The target is bacterial translation initiation factor IF-1: MTEHELRTAKVVKNLPNQLFELELGGGKRVKAHLADEMKLKFTRLLPGEEVKVEISPYDPGRGRIISRL

The starting nanobody, numbered sequentially along its chain, is: QVQLVESVGGLVQPGDSLRLSCAASGPTSSISATAWFRQVPGKEREFVSHINRRGSTYYADSVEGRFTISRDSAKRTVYLQMNTLAPEDTAAYYCAAIVNLPFLRIEASEVDSWGQGTLVTVSS

Here is the predicted structure of the unmutated complex.
Amino acid sequence: MTEHELRTAKVVKNLPNQLFELELGGGKRVKAHLADEMKLKFTRLLPGEEVKVEISPYDPGRGRIISRL
Amino acid sequence: QVQLVESVGGLVQPGDSLRLSCAASGPTSSISATAWFRQVPGKEREFVSHINRRGSTYYADSVEGRFTISRDSAKRTVYLQMNTLAPEDTAAYYCAAIVNLPFLRIEASEVDSWGQGTLVTVSS
């Protein structure tokens, strides 16, 4: 029952391979892809937008963006 | 490049058991996890279970306690034992290989290789 860490982050920029660079509280940067539900909605994210991101338990520099705030 | 071949599924009655297998070939050393997904027509592929290289397993809530994923590394084969089947389990079942396992519940877009799928029908 290990919960994945959910964080609020700000979009910094798009990266290659459908990734986004995000900034967490405290200035930490992570790379994240859109969760499938967001891809199905054809979500476009712009720099400065806030998102909810699930942080990987295996790689703390990776996340999965689950929603726009 | 990795190839996955599922066993033949079947038509069963509610409460029955069925075991699926997924044989992997090609550069299988790159696989960090093997998963099962399922798809009901008109819906997206739904995560069922995975087993990672160390043998740790994870299950979707809807199948936990009824389904068991396991691996025979010598045969490069992963199994899904499906017990207490119900009509809601009717679906095409797909084997999936993941090179870099990022999360416990895997989403379809995170899969690197798919099998061709096999139909499991549980009569209503």

All structures and binding outcomes here are computed predictions, and none has been measured.

We begin with L104K, which scores far below the starting design, our initial template. In the template, L104 sits in the nanobody's CDR3 loop and rests against the target's H4. With lysine there, no reliable pose emerges, so we cannot follow new contacts. A flexible, charged side chain may be a poor substitute for a nonpolar one at this spot.

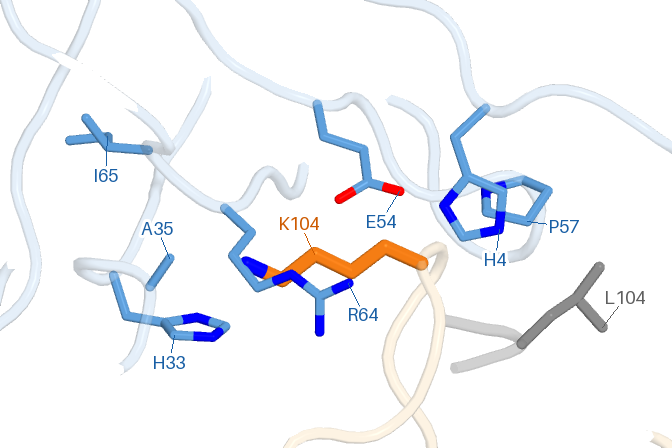
L104K laid onto the earlier pose near target H4, E54 and R64, with the old side chain gray, the new one orange and target residues blue. Throughout, dashed lines are the polar contacts of just the one model drawn; the discussion ignores those that don't recur across predictions.

L101N, also in CDR3, ranks lower than the template. The leucine lies against the target's Y58, while the asparagine variant cannot be placed with confidence. Asparagine is similar in size but polar, which suggests that this position benefits from a hydrophobic surface.

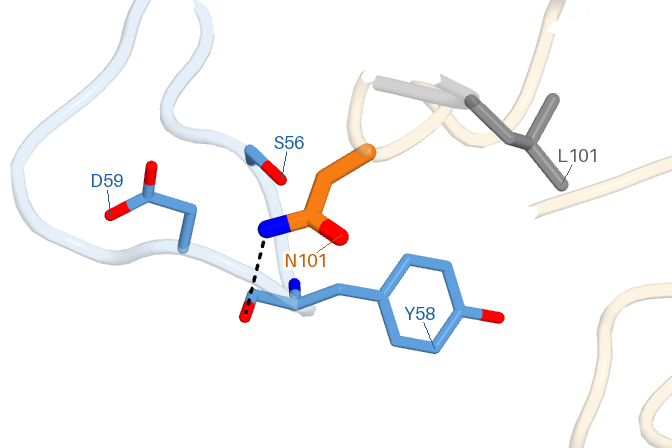
L101N beside target S56, Y58 and D59.

The combination L104K+E107S+S109D lands far below the template. In the starting complex, binder E107 contacts target A35, D36 and R64, forming a salt bridge with that arginine, and binder S109 hydrogen-bonds to target D36 and K39. Serine cannot form the salt bridge, and aspartate would put negative charge beside D36. But the pose is uncertain, and L104K already costs heavily alone, so we cannot judge the other edits.

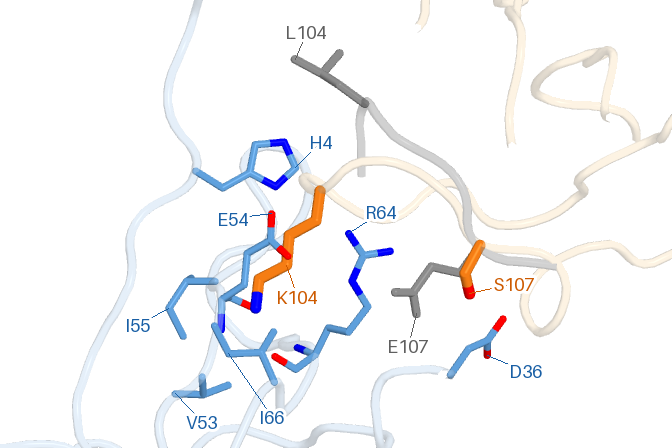
E107S and L104K laid onto the earlier pose, with target H4, D36, E54 and R64.

S109A on its own scores far below the template. The serine uses its backbone to bond to the target's D36, and its side chain to bond to D36 and K39. Alanine keeps the backbone but drops the hydroxyl, and the prediction no longer settles on a pose. We can infer that this small group, able to donate to a carboxylate and accept from a lysine, is an important anchor.

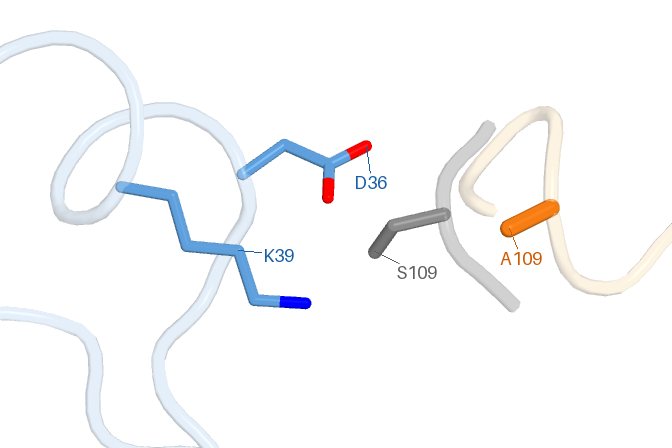
S109A next to target D36 and K39.

With L101I+L104V+R105H, the design ranks lower than the template. The original leucines touch the target's Y58 and H4, and binder R105 makes a backbone hydrogen bond to target R64. Isoleucine and valine stay hydrophobic but branch closer to the backbone, while histidine is shorter than arginine and mostly neutral. Any of these could disturb the loop, and with no dependable pose the cause stays open.

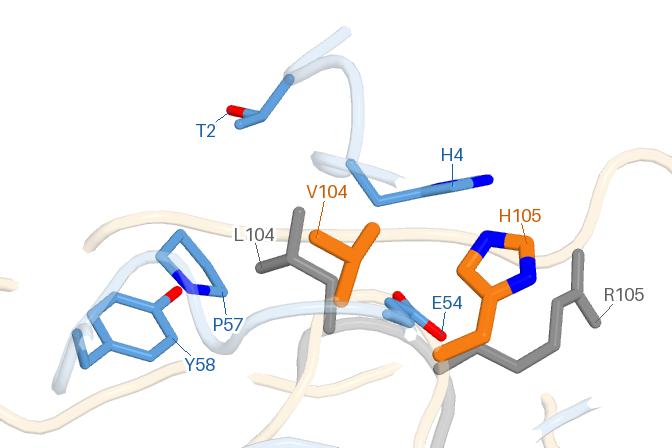
L104V and R105H among target T2, H4, E54, P57 and Y58.

L104G falls far below the template. Glycine removes the side chain that meets the target's H4, and the binder's placement becomes uncertain. Since glycine adds no charge, charge cannot be the whole story at 104. Lost nonpolar surface or a floppier backbone may be responsible here.

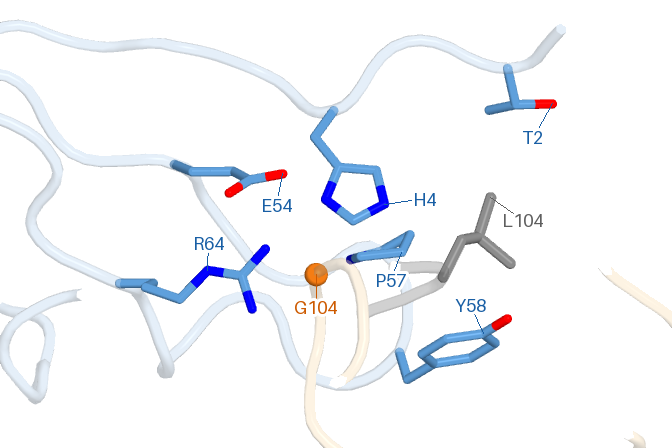
L104G laid onto the earlier pose, near target H4, P57 and Y58.

P102D+R105L+E107I ranks far lower than the template. Binder P102 and R105 reach the target through backbone hydrogen bonds, to S56 and R64 respectively. Other residues could make those bonds in principle, but replacing proline frees the backbone, and all three edits alter charge. Isoleucine also lacks the carboxylate that E107 offers to the target's D36 backbone and R64. No trustworthy structure tells us which change matters.

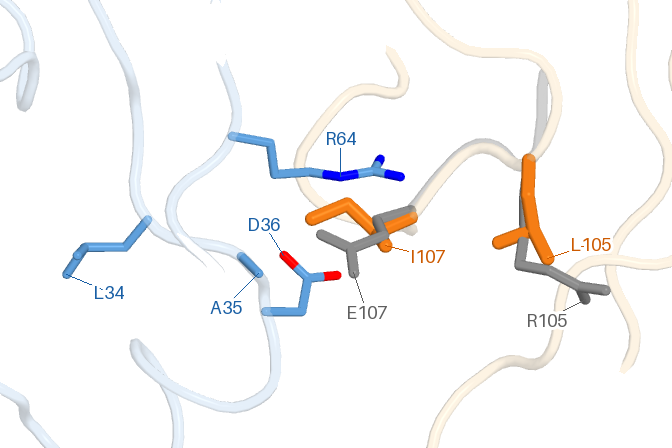
E107I and R105L laid onto the earlier pose, with target A35, D36 and R64.

For R105E+S109F+E110W, the score is far below the template's. Binder E110 normally hydrogen-bonds to the target's H33 and forms a salt bridge with its R64. This variant trades that acid and the hydroxyl of S109 for bulky aromatic rings, and reverses the charge at 105. The pose is unresolved. Losing the serine could be enough, given S109A, so we learn little about the other positions.

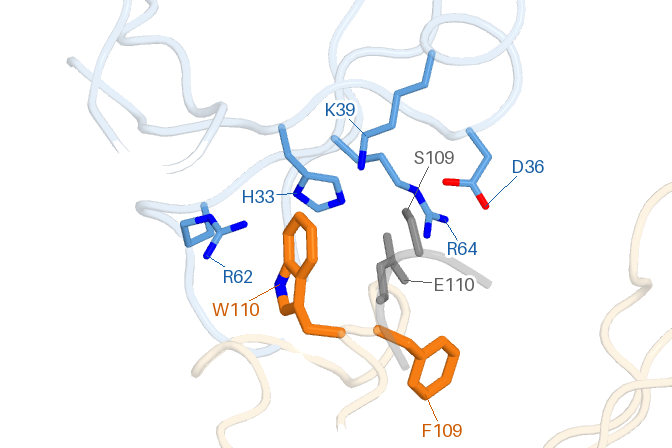
E110W and S109F laid onto the earlier pose, by target H33, D36, K39 and R64.

L101F+L104H+E110Q comes in far below the template. Rings replace the leucines that meet target Y58 and H4, and glutamine keeps the shape of binder E110 without the charge that pairs with target R64. Poor steric fit and a missing salt bridge are both plausible, but the complex is too uncertain to separate them.

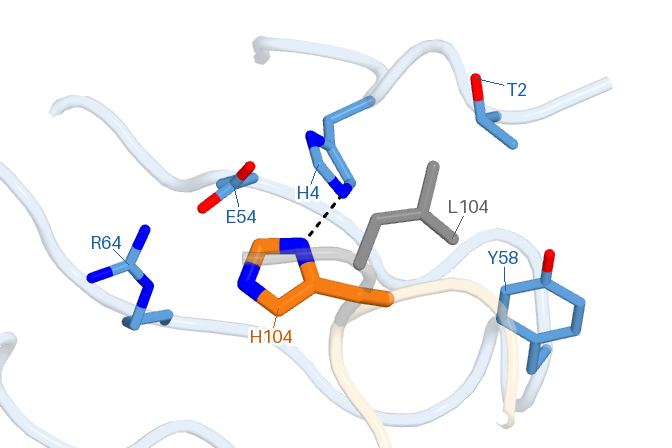
L104H near target T2, H4, E54 and Y58.

L104P scores above the template. Where leucine meets the target's H4, proline settles against its P57 and Y58. Next door, binder F103 adds target I55 and P57 to its contacts with E54, S56, G63 and R64. The design improves even though binder E107 loses its salt bridge to target R64. Proline is nonpolar, unlike lysine, and rigid, unlike glycine, so it may hold the loop in a shape that suits this patch. This variant becomes the template.

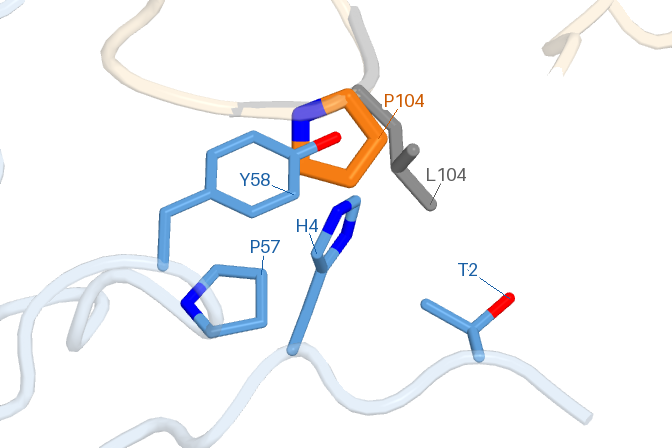
L104P with target T2, H4, P57 and Y58.

L101G+F103Y+S109N ranks far lower than the new template. Glycine strips away the binder side chain touching target Y58. Tyrosine adds a hydroxyl to F103, which is closely surrounded by target residues, and asparagine lengthens the group that bonds to target D36 and K39. Each could be disruptive, but we have no credible pose and cannot single one out.

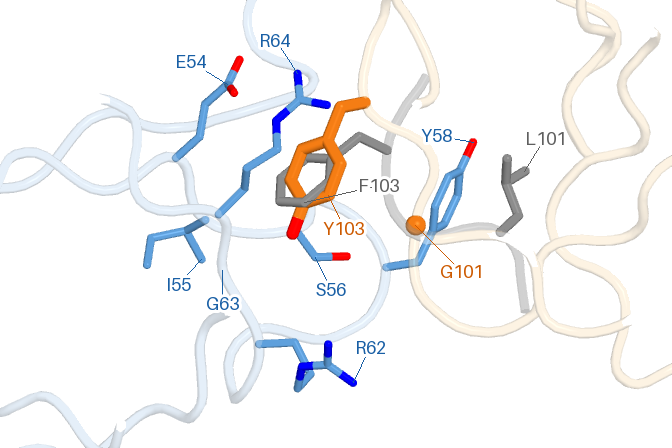
F103Y and L101G with target E54, S56, Y58, G63 and R64.

N52T+L101V+P102L ranks higher than the template. Position 52, in CDR2, makes no lasting contact with the target before or after. Valine at 101 keeps the contact with target Y58. Leucine at 102 preserves the backbone hydrogen bond to target S56, and also lies against S56 and R62. That added surface may help, although no edit is isolated. All three carry forward in the template.

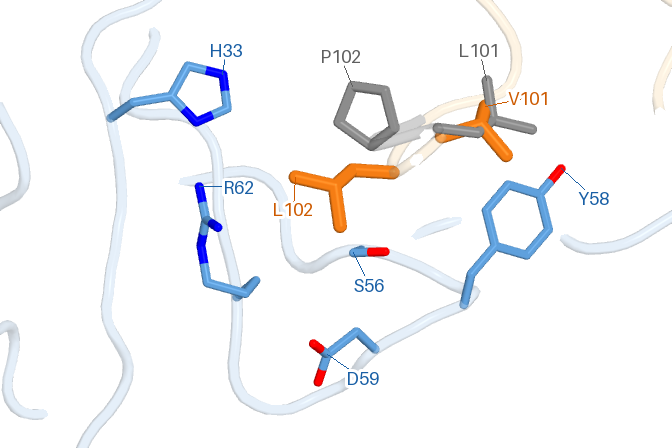
P102L and L101V near target H33, S56, Y58 and R62.

E107K scores far below the template. The glutamate hydrogen-bonds to the backbone of target D36, despite sitting near that residue's negative side chain. Lysine does form a salt bridge with D36, but it gives up the backbone bond and brings positive charge near target R64. Binder R105 and A108 also lose their backbone hydrogen bonds, to target R64 and D36 respectively. The new charge pair apparently cannot pay for the disrupted network around it.

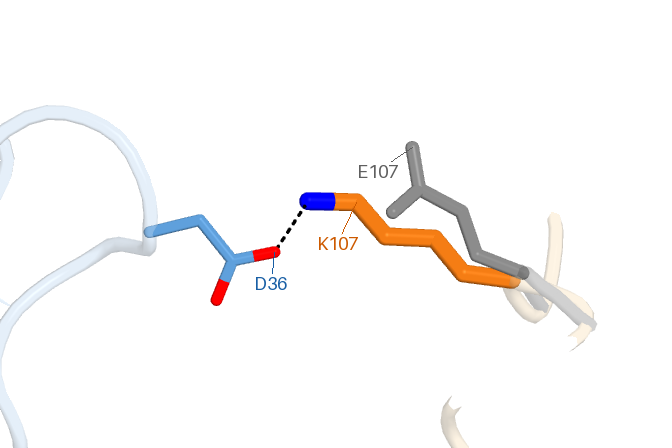
E107K and target D36, with the old binder laid onto the new pose.

S32I, in CDR1, scores above the template. Neither serine nor isoleucine holds a steady contact with the target, so the visible changes are elsewhere. Binder H50, in CDR2, now leans on target Y58 and hydrogen-bonds to it, and binder V101 reaches target H33. Meanwhile, binder L102 gives up its packing against target S56 and R62, and binder F103 leaves target I55. Isoleucine may act indirectly, by adjusting how the loops sit together. We keep S32I in the template.

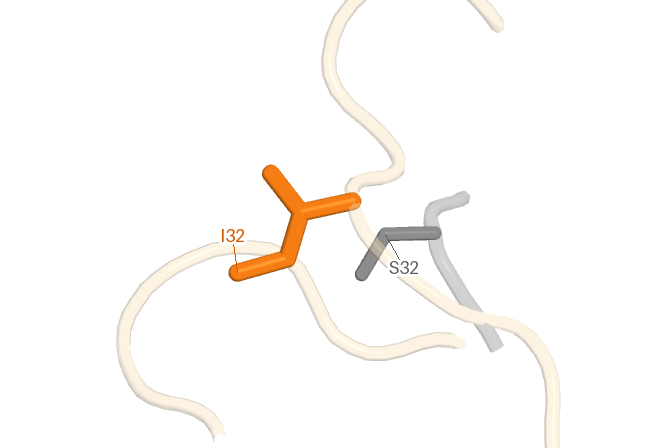
S32I, with no target residue close enough to be drawn.

Y58F+V101I+L102Y ranks far lower than the template. The edited Y58 is the nanobody's own, in CDR2; it has no stable target contact, and as phenylalanine it only grazes target T2. Binder V101 touches target H33 and R62, whereas isoleucine retains only R62. Tyrosine at 102 keeps leucine's backbone bond to target S56 and contact with target Y58, and adds target P57. Binder I32, F103 and P104 gain contacts with target Y58, I55 and H4 respectively, but binder H50 and P104 both lose hold of target Y58. The larger side chains may crowd out a better arrangement, though we cannot blame any one edit.

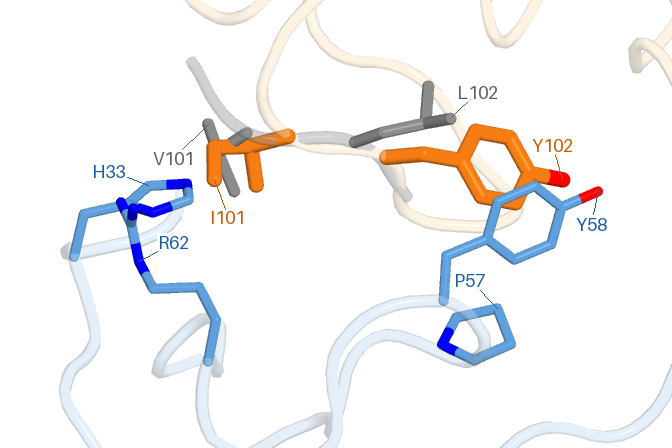
L102Y and V101I among target H33, P57, Y58 and R62.

R105A scores below the template. Alanine makes the same backbone hydrogen bond to target R64 that arginine does, so the contacts do not explain the drop. The arginine side chain might support the loop's shape or contribute longer-range electrostatics.

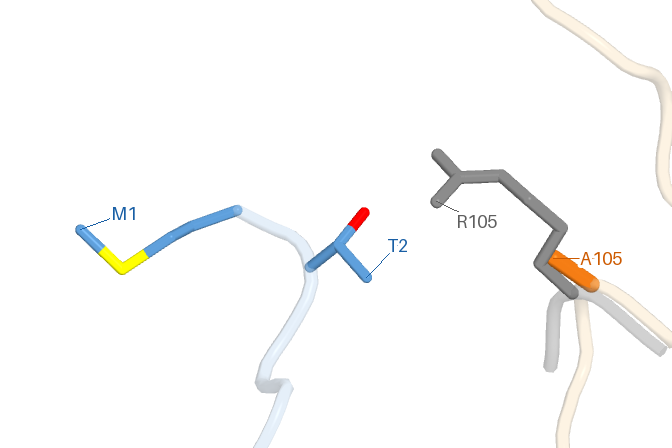
R105A near target M1 and T2.

The best design overall therefore carries S32I+N52T+L101V+P102L+L104P. It ranks far higher than the start, and its interface is predicted with confidence.

Its sequence is: QVQLVESVGGLVQPGDSLRLSCAASGPTSSIIATAWFRQVPGKEREFVSHITRRGSTYYADSVEGRFTISRDSAKRTVYLQMNTLAPEDTAAYYCAAIVNVLFPRIEASEVDSWGQGTLVTVSS

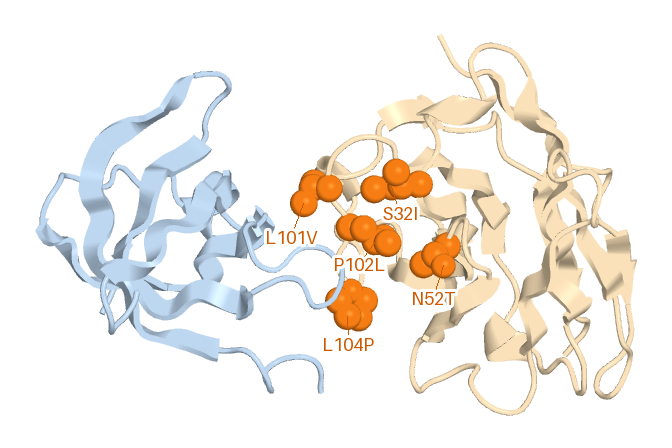
The final complex, with the target pale blue, the binder pale orange and side chains that differ from the start as orange spheres.

So what does IF-1 want from a binder? The predictions favor a CDR3 that is nonpolar from 101 to 104. In the best design, V101 meets target H33 and R62, L102 meets target Y58 while its backbone bonds to S56, and F103 spreads across target H33, E54, S56, G63 and R64. The clearest preference in this stretch is a rigid proline at 104, against target P57 and Y58. From outside the loop, binder H50 offers target Y58 a ring and a hydrogen bond, and isoleucine is favored over serine at 32 without direct contact.

Further along CDR3, the predictions favor specific polar groups: the hydroxyl of S109 for target D36 and K39, and glutamate at 107 for the target's D36 backbone. Arginine is preferred to alanine at 105, although its bond to target R64 uses only the backbone. Binder E110 supplies an acid for target H33 and R64, but neither it nor F103 is tested alone.

The changes to avoid, on these predictions, are lysine or glycine at 104, asparagine at 101, removing the hydroxyl at 109, and reversing the charge at 107, however inviting the target's D36 looks as a salt-bridge partner.